The target was MobC, a plasmid mobilization relaxosome protein from Helicobacter bilis, or possibly one domain of it.

Target sequence: MIYDSKILNSKELEALALTRTELNKIGVNINQIARTLNTQKEAKIDTRLLKILENLQEALTLLRNDIKMICHTSQGLLK

Starting design, a 78-residue minibinder: MSEFIKELKEIEKELDKLLKIAQSAFEDLISEVGDSDEKARIVKILAAILERIKRPYKPIKFLIKRVEEEEEEEEEEQ

The predicted pose of the binder on its target:
Amino acid sequence: MIYDSKILNSKELEALALTRTELNKIGVNINQIARTLNTQKEAKIDTRLLKILENLQEALTLLRNDIKMICHTSQGLLK
Amino acid sequence: MSEFIKELKEIEKELDKLLKIAQSAFEDLISEVGDSDEKARIVKILAAILERIKRPYKPIKFLIKRVEEEEEEEEEEQ
């Protein structure tokens, strides 16, 4: 599907790049929690936290994909 | 233009969803009985997640506002 696209100026592209950077840092923090849980030999943290972390990772992945699509659509107009 | 605004607003809605999920995780963990080094470490990381989710709102709201202002100016020139 070809989006109805807009050519973004450098300020707008920078806003999207900053957003992607912060989302990447959120992914790092989610991974840190996962590592902490993996070093826990005894399950002191219930499965609700694990499920919530899975939901958080899924929502993050969807958001990163949406921003990626916007960036690709904008760049595609220059070809 | 309105399709681009829809995509940007969808990103904002996705940020709202991330924030709610992270807030729920933080509240659930804080309400658990007991203190441990593992709990304290996870609480600190969840707090960092909450803070970081808030950062993208400003650039996204800025972008939405600029695009909306451009559409309003075009309509006013009718």
């Amino acid at each position: 599907m070809i989006y109805d696209s807009k050519i973004l100026n450098s300020k707008e592209l920078e806003a999207l790049a900053l957003t992607r950077t912060e989302l990447n840092k959120i992914g790092v923090n989610i991974n840190q929690i996962a590592r902490t849980l993996n070093t826990q030999k005894e399950a002191k943290i219930d499965t609700r936290l694990l499920k919530i972390l899975e939901n958080l990772q899924e929502a993050l992945t969807l958001l990163r994909n949406d921003i990626k699509m916007i960036c690709h659509t904008s760049q595609g107009l220059l070809k | 233009m309105s399709e681009f605004i829809k995509e940007l607003k969808e990103i904002e809605k996705e940020l709202d969803k991330l924030l709610k999920i992270a807030q729920s995780a933080f509240e659930d963990l804080i309400s658990e009985v007991g203190d441990s080094d593992e709990k304290a470490r996870i609480v600190k990381i969840l707090a960092a997640i909450l803070e970081r989710i808030k950062r993208p709102y400003k650039p996204i709201k800025f972008l939405i506002k600029r695009v909306e202002e451009e559409e309003e100016e075009e309509e006013e020139e009718q």

The site ran along two helical stretches of the target, roughly E12 to L37 and R48 to S74. Both offered hydrophobic side chains, including I26, I33, L56, L63 and I70, interspersed with charged ones such as E22, R48 and D66. Binder helix 1 lay along the later stretch and helix 2 along the earlier one. Every structure and outcome described here was computed, and none was measured. Each round edited the baseline, meaning the best design up to that point.

In round 1, with A22->L, the binder was predicted to bind less readily. Binder A22, on helix 1, had only grazed target L56, and the variant had no reliable placement on the target. There may have been too little room for leucine.

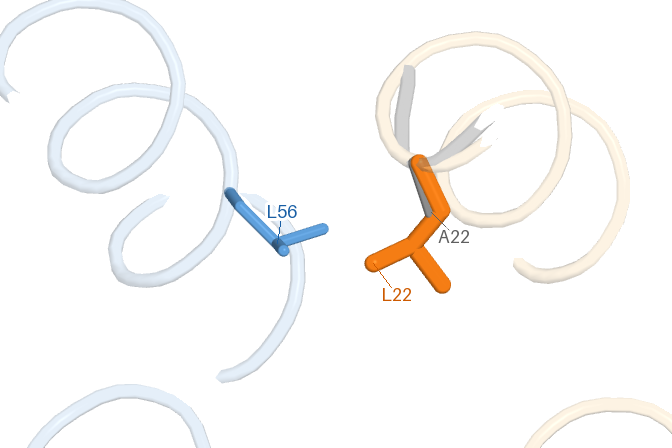
A22->L beside target L56, with the old side chain gray, the new one orange and target residues blue. Here and below, any dashes link polar atoms that lie close in one sampled model; the discussion ignores those that don't recur across predictions.

Carrying I53->V in round 2, the binder was expected to bind about as well as the baseline, which was retained. Both side chains rested against target I26 from helix 2, so isoleucine's extra carbon seemed to add little.

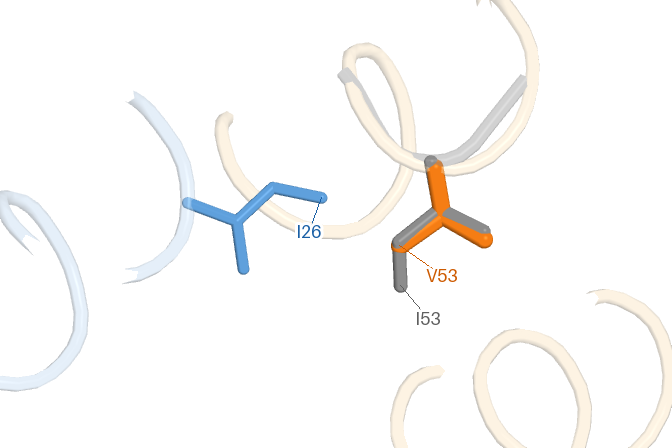
I53->V beside target I26.

Introduced in round 3, L18->M lowered the predicted affinity. Binder L18 had sat against target L56 and A59 from helix 1, and the methionine variant could not be placed with confidence. A branched side chain may have suited this patch better than a flexible one.

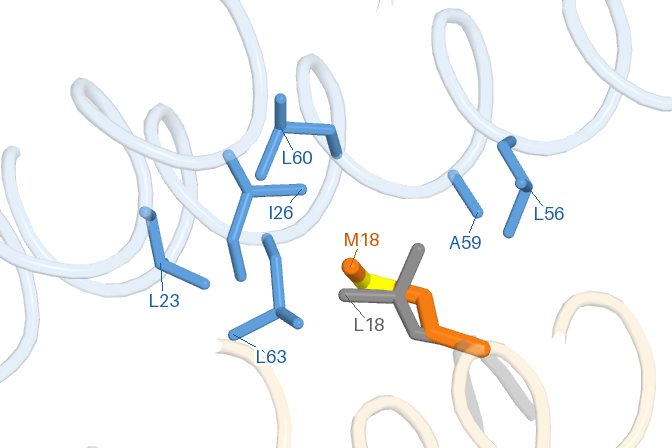
L18->M with target L56, A59 and L60.

In the modelling of round 4, I11->Q with A22->V bound less favorably than the baseline. Binder I11 had covered target L63, I67 and I70, while A22 skimmed target L56. No dependable complex emerged, and either a polar amide on a hydrophobic patch or added bulk at 22 could have been responsible.

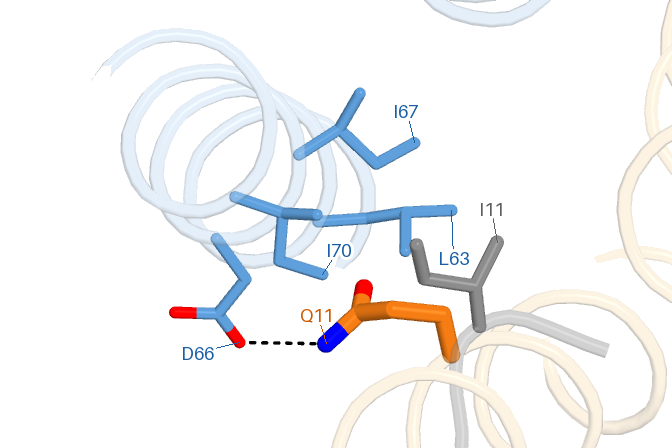
I11->Q with target L63, I67 and I70.

The takeaway for L18->K with R55->Q in round 5 was that predicted binding deteriorated. Binder L18 had met target L56 and A59, and R55 had leaned on target E22. The new contacts were uncertain, but the pair plausibly put a charge among nonpolar residues while removing one beside an acid.

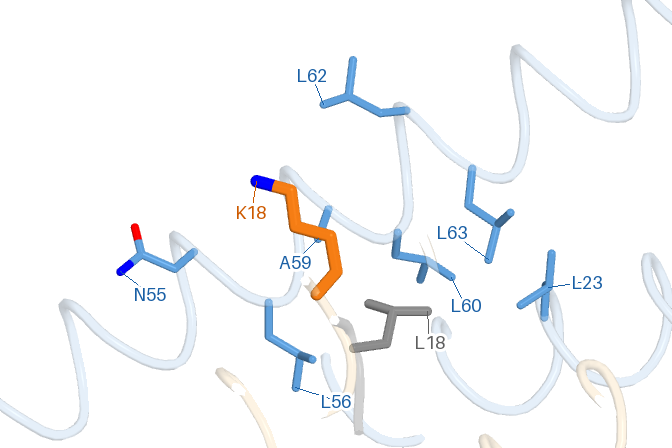
L18->K, overlaid on the earlier pose, with target L56 and A59.

Round 6, I11->V with I49->W, gave a binder computed to be looser than the baseline, with no clear pose. Valine may have covered less of target L63, I67 and I70, or tryptophan may have crowded target N29 and I30, where binder I49 had fitted.

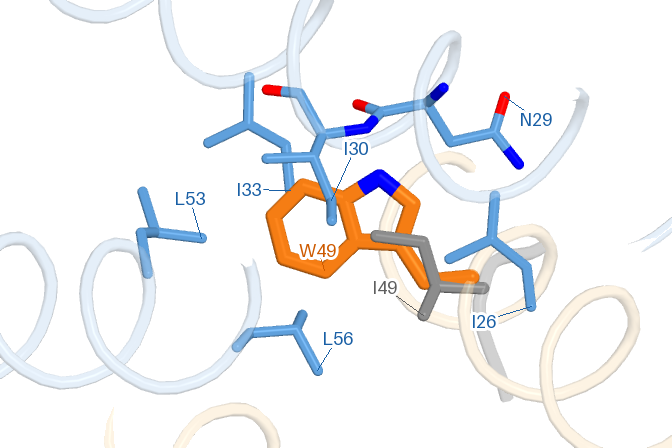
I49->W, overlaid on the earlier pose, with target N29 and I30.

With I11->W alone in round 7, the binder was predicted to engage less readily. Its position was unresolved, but the broad indole ring probably fitted poorly where isoleucine had met target L63, I67 and I70. Being hydrophobic was apparently not enough.

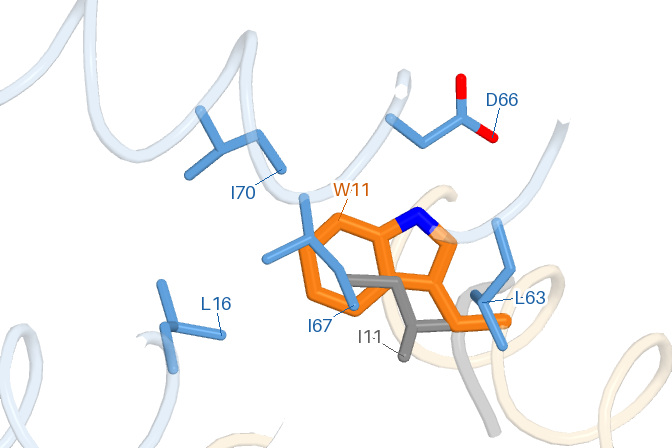
I11->W with target L63, I67 and I70.

Carrying L8->Q and E14->L in round 8, the design was expected to be a weaker binder. Binder L8 had brushed target I70, and E14 had touched target L63 close to the like-charged D66. Removing that possible repulsion did not make the pair succeed, and without a trustworthy pose the cause stayed open.

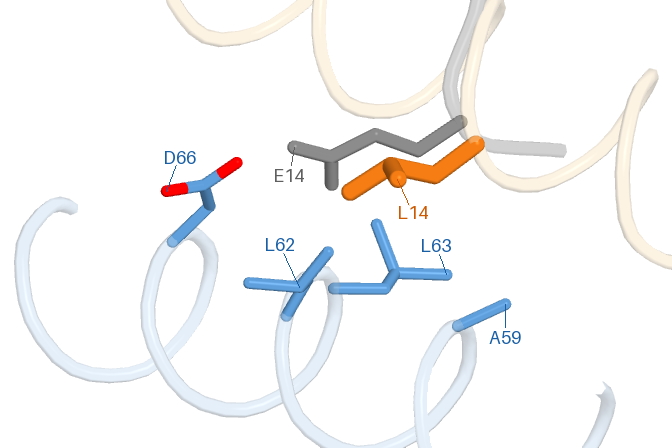
E14->L with target L62, L63 and D66.

Introduced together in round 9, E14->H and L18->Y compromised the computed affinity. Rings replaced the binder side chains facing target L63 and the L56 and A59 patch. The complex was ill defined, though tyrosine may have been too bulky for the leucine's place.

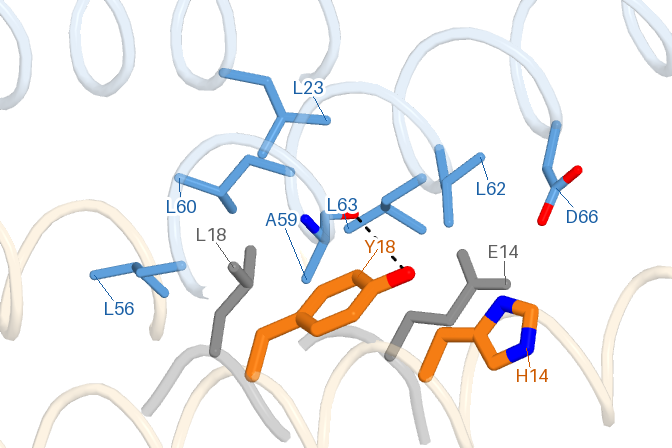
L18->Y and E14->H with target L56, A59, L63 and D66.

As modelled in round 10, L18->D with R52->L bound less favorably and found no convincing pose. Binder R52 had formed a salt bridge with target E22 and lain along target K25 and I26, despite the lysine's like charge. Losing that bridge could have hurt, as could pointing an acid at target L56.

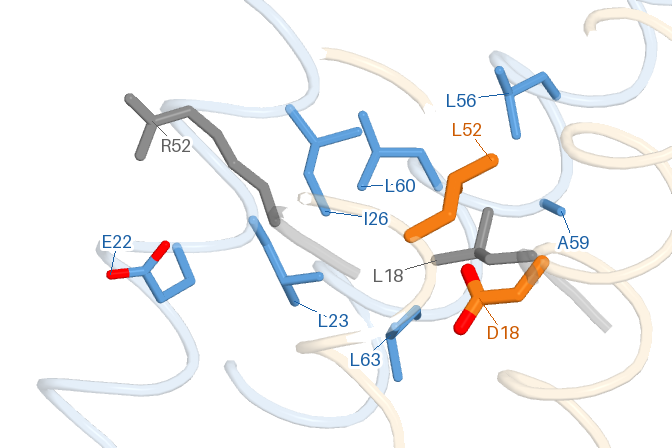
R52->L and L18->D, overlaid on the earlier pose, with target E22, I26 and L56.

For E38->K with I60->R in round 11, the upshot was poorer predicted binding. On helix 2, binder E38 had contacted target Q40, and I60 target T19. Both became long, positive side chains, but the variant's placement was too uncertain to explain the loss.

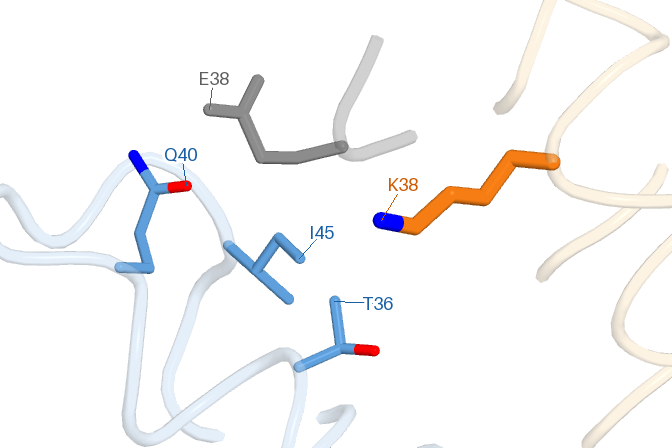
E38->K, overlaid on the earlier pose, with target T36 and Q40.

Round 12, L18->A, left a binder predicted to be looser than the baseline. No firm pose was obtained, and alanine probably fell short of target L56 and A59. Together with the methionine result, this suggested that leucine's size and shape both mattered.

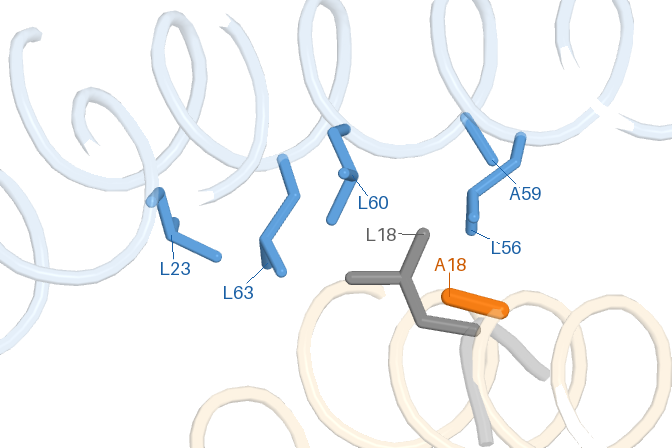
L18->A with target L56, A59 and L60.

With E14->N and L63->N in round 13, the binder was computed to bind less readily. Binder E14 had faced target L63, while the binder's own L63 had lain against target E12 and L16. The new arrangement was unclear, but a short amide may have given up useful packing on helix 2.

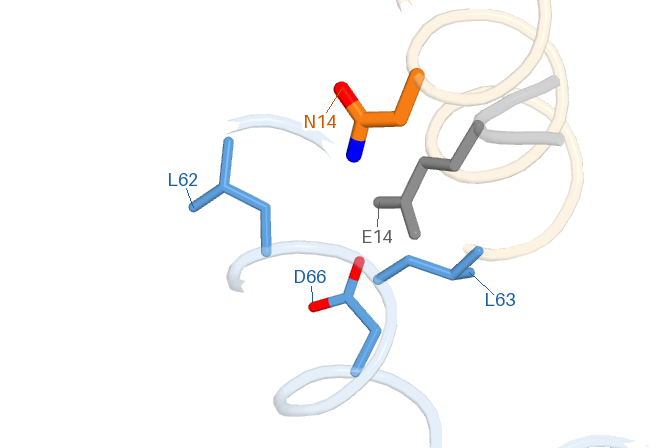
E14->N, overlaid on the earlier pose, with target L62, L63 and D66.

Carrying P59->L and E77->R in round 14, the binder was expected to be weaker, so the starting design remained the baseline. Binder P59 had touched target A15, and E77 had no lasting partner. The variant could not be positioned reliably, and the old contacts did not explain why.

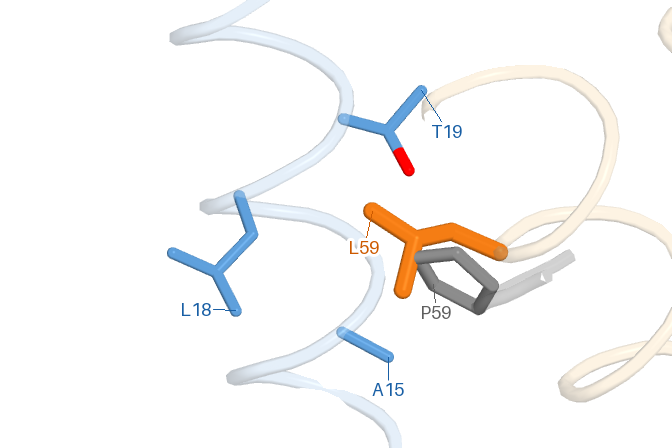
P59->L with target A15, L18 and T19.

Introduced in round 15, L15->V and P59->L improved the predicted affinity, and both entered the baseline. Binder V15 kept the contact with target L63, while L59 reached target L16 as well as A15. Elsewhere, binder A22, E38 and I42 gained packing, and I11, I49 and I53 lost some. Leucine offers more hydrophobic surface than proline and suits a helix better, but the same edit had been part of the losing pair in round 14. Either E77->R had masked its benefit or L15->V mattered here.

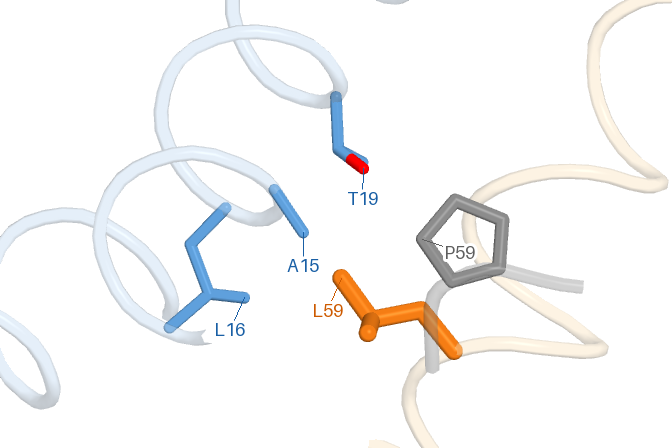
P59->L with target A15, L16 and T19.

In the modelled complex of round 16, I11->A with I45->L bound far more favorably, and both were carried forward. Binder I11 had been pressing on target D66, I67 and I70, whereas alanine only skirted them. Binder L45 kept target Q32 and I33 but gave up N29. On helix 1, E7 traded its contact with target I70 for a hydrogen bond to T73, binder L8 settled against target I70, and E14 shifted from target D66 to L62. A very small residue at 11 may have let the helix seat better, consistent with the losses that involved glutamine, valine and tryptophan, although neither edit was tested alone.

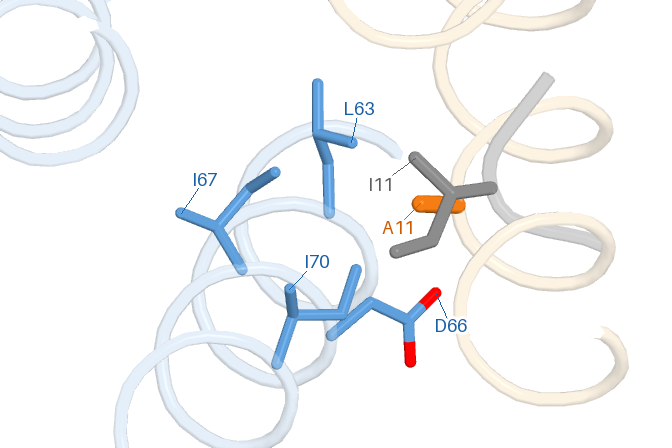
I11->A with target L63, D66, I67 and I70.

The takeaway for E14->T in round 17 was that predicted binding improved, and the edit joined the baseline. Threonine preserved the packing against target L62 and L63 and added a hydrogen bond to target D66, while binder K17 lost touch with target A59. A methyl beside a hydroxyl probably suited this boundary between leucines and an acid. Leucine, histidine and asparagine lack that combination, but had been tried here only alongside other edits.

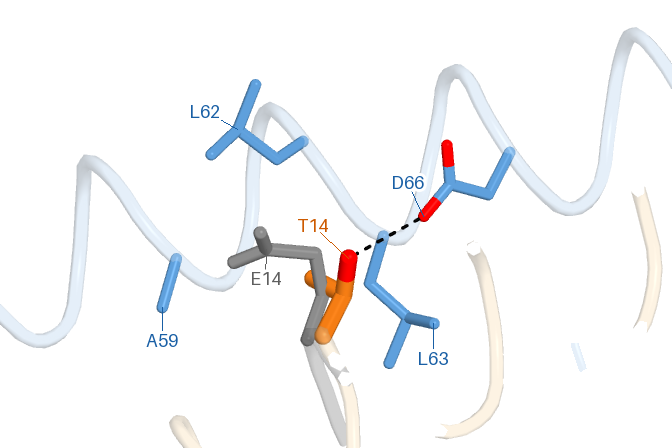
E14->T with target L62, L63 and D66.

Round 18, L8->F with I49->L, gave a binder predicted to be far looser, and the pair was dropped. Binder F8 kept target I70 and added target L8, while binder L49 held target I26 and I30 but lost N29. Binder R41, I42 and L45 also lost contacts, with target T36, I33 and Q32 respectively. Loosening that part of helix 2 may have outweighed new packing by binder E32, I53 and L63, though either edit could have caused it.

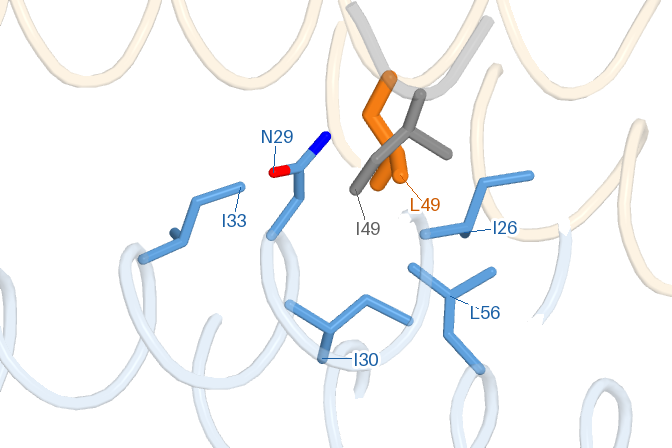
I49->L with target I26, N29 and I30.

With S24->E and E70->R in round 19, the binder was predicted to bind about as before, and the baseline stood. Binder position 24 had no steady partner in either form. Binder E70 had none either, whereas arginine formed a salt bridge with target E12 and a hydrogen bond to the backbone of target I7. Binder R66 meanwhile lost its packing against E12, so one arginine may simply have displaced another.

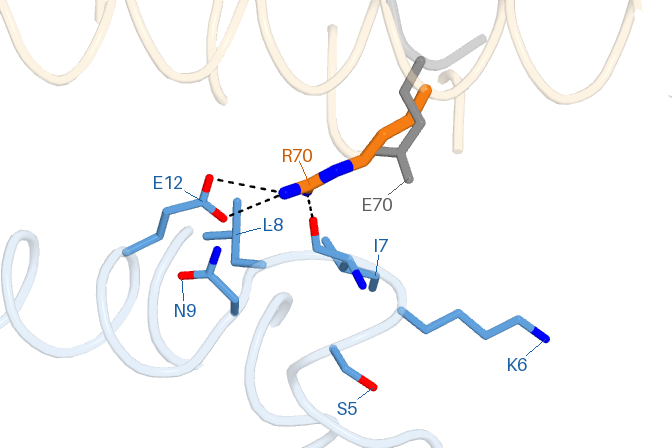
E70->R with target I7 and E12.

The best design was the one from round 17, predicted to bind far better than the start. It carried I11->A, E14->T, L15->V, I45->L and P59->L.

Final sequence: MSEFIKELKEAEKTVDKLLKIAQSAFEDLISEVGDSDEKARIVKLLAAILERIKRPYKLIKFLIKRVEEEEEEEEEEQ

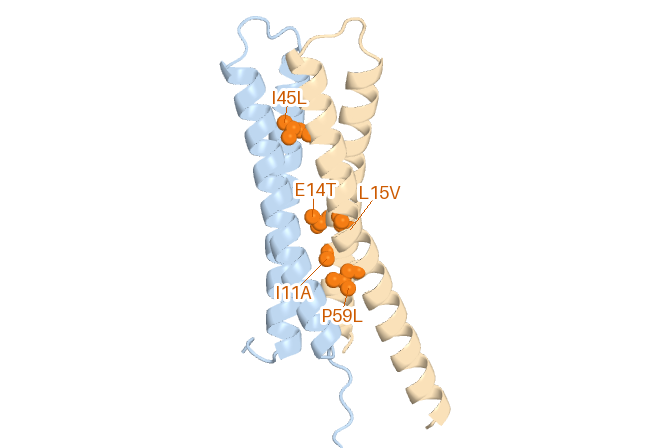
The whole final complex, with the target pale blue, the binder pale orange and side chains that differ from the start as orange spheres.

Overall, the predictions favored a closely fitted hydrophobic face on both binder helices. On helix 1, that meant F4 and L8 against target I70, V15 against target L63, and leucine at 18 against target L56, A59 and L60. Small residues were favored at 22 and probably at 11. Threonine at 14, hydrogen bonded to target D66, was the only gain traced to a single edit. On helix 2, I42, L45, L46 and I49 covered the target from I26 to L37, and L59 met target A15 and L16. Salt bridges ran from binder D28, R52 and R66 to target R48, E22 and E12 respectively, though their separate worth was untested.

The predictions disfavored tryptophan at binder position 11, added bulk at 22 and every replacement tried at 18. With less certainty, because the edits came in pairs, they also disfavored replacing binder I49 or R52 and putting polar residues at 8, 60 or 63. Extra contacts alone did not ensure better predicted binding, and the largest gain came in a round that made an interface side chain smaller.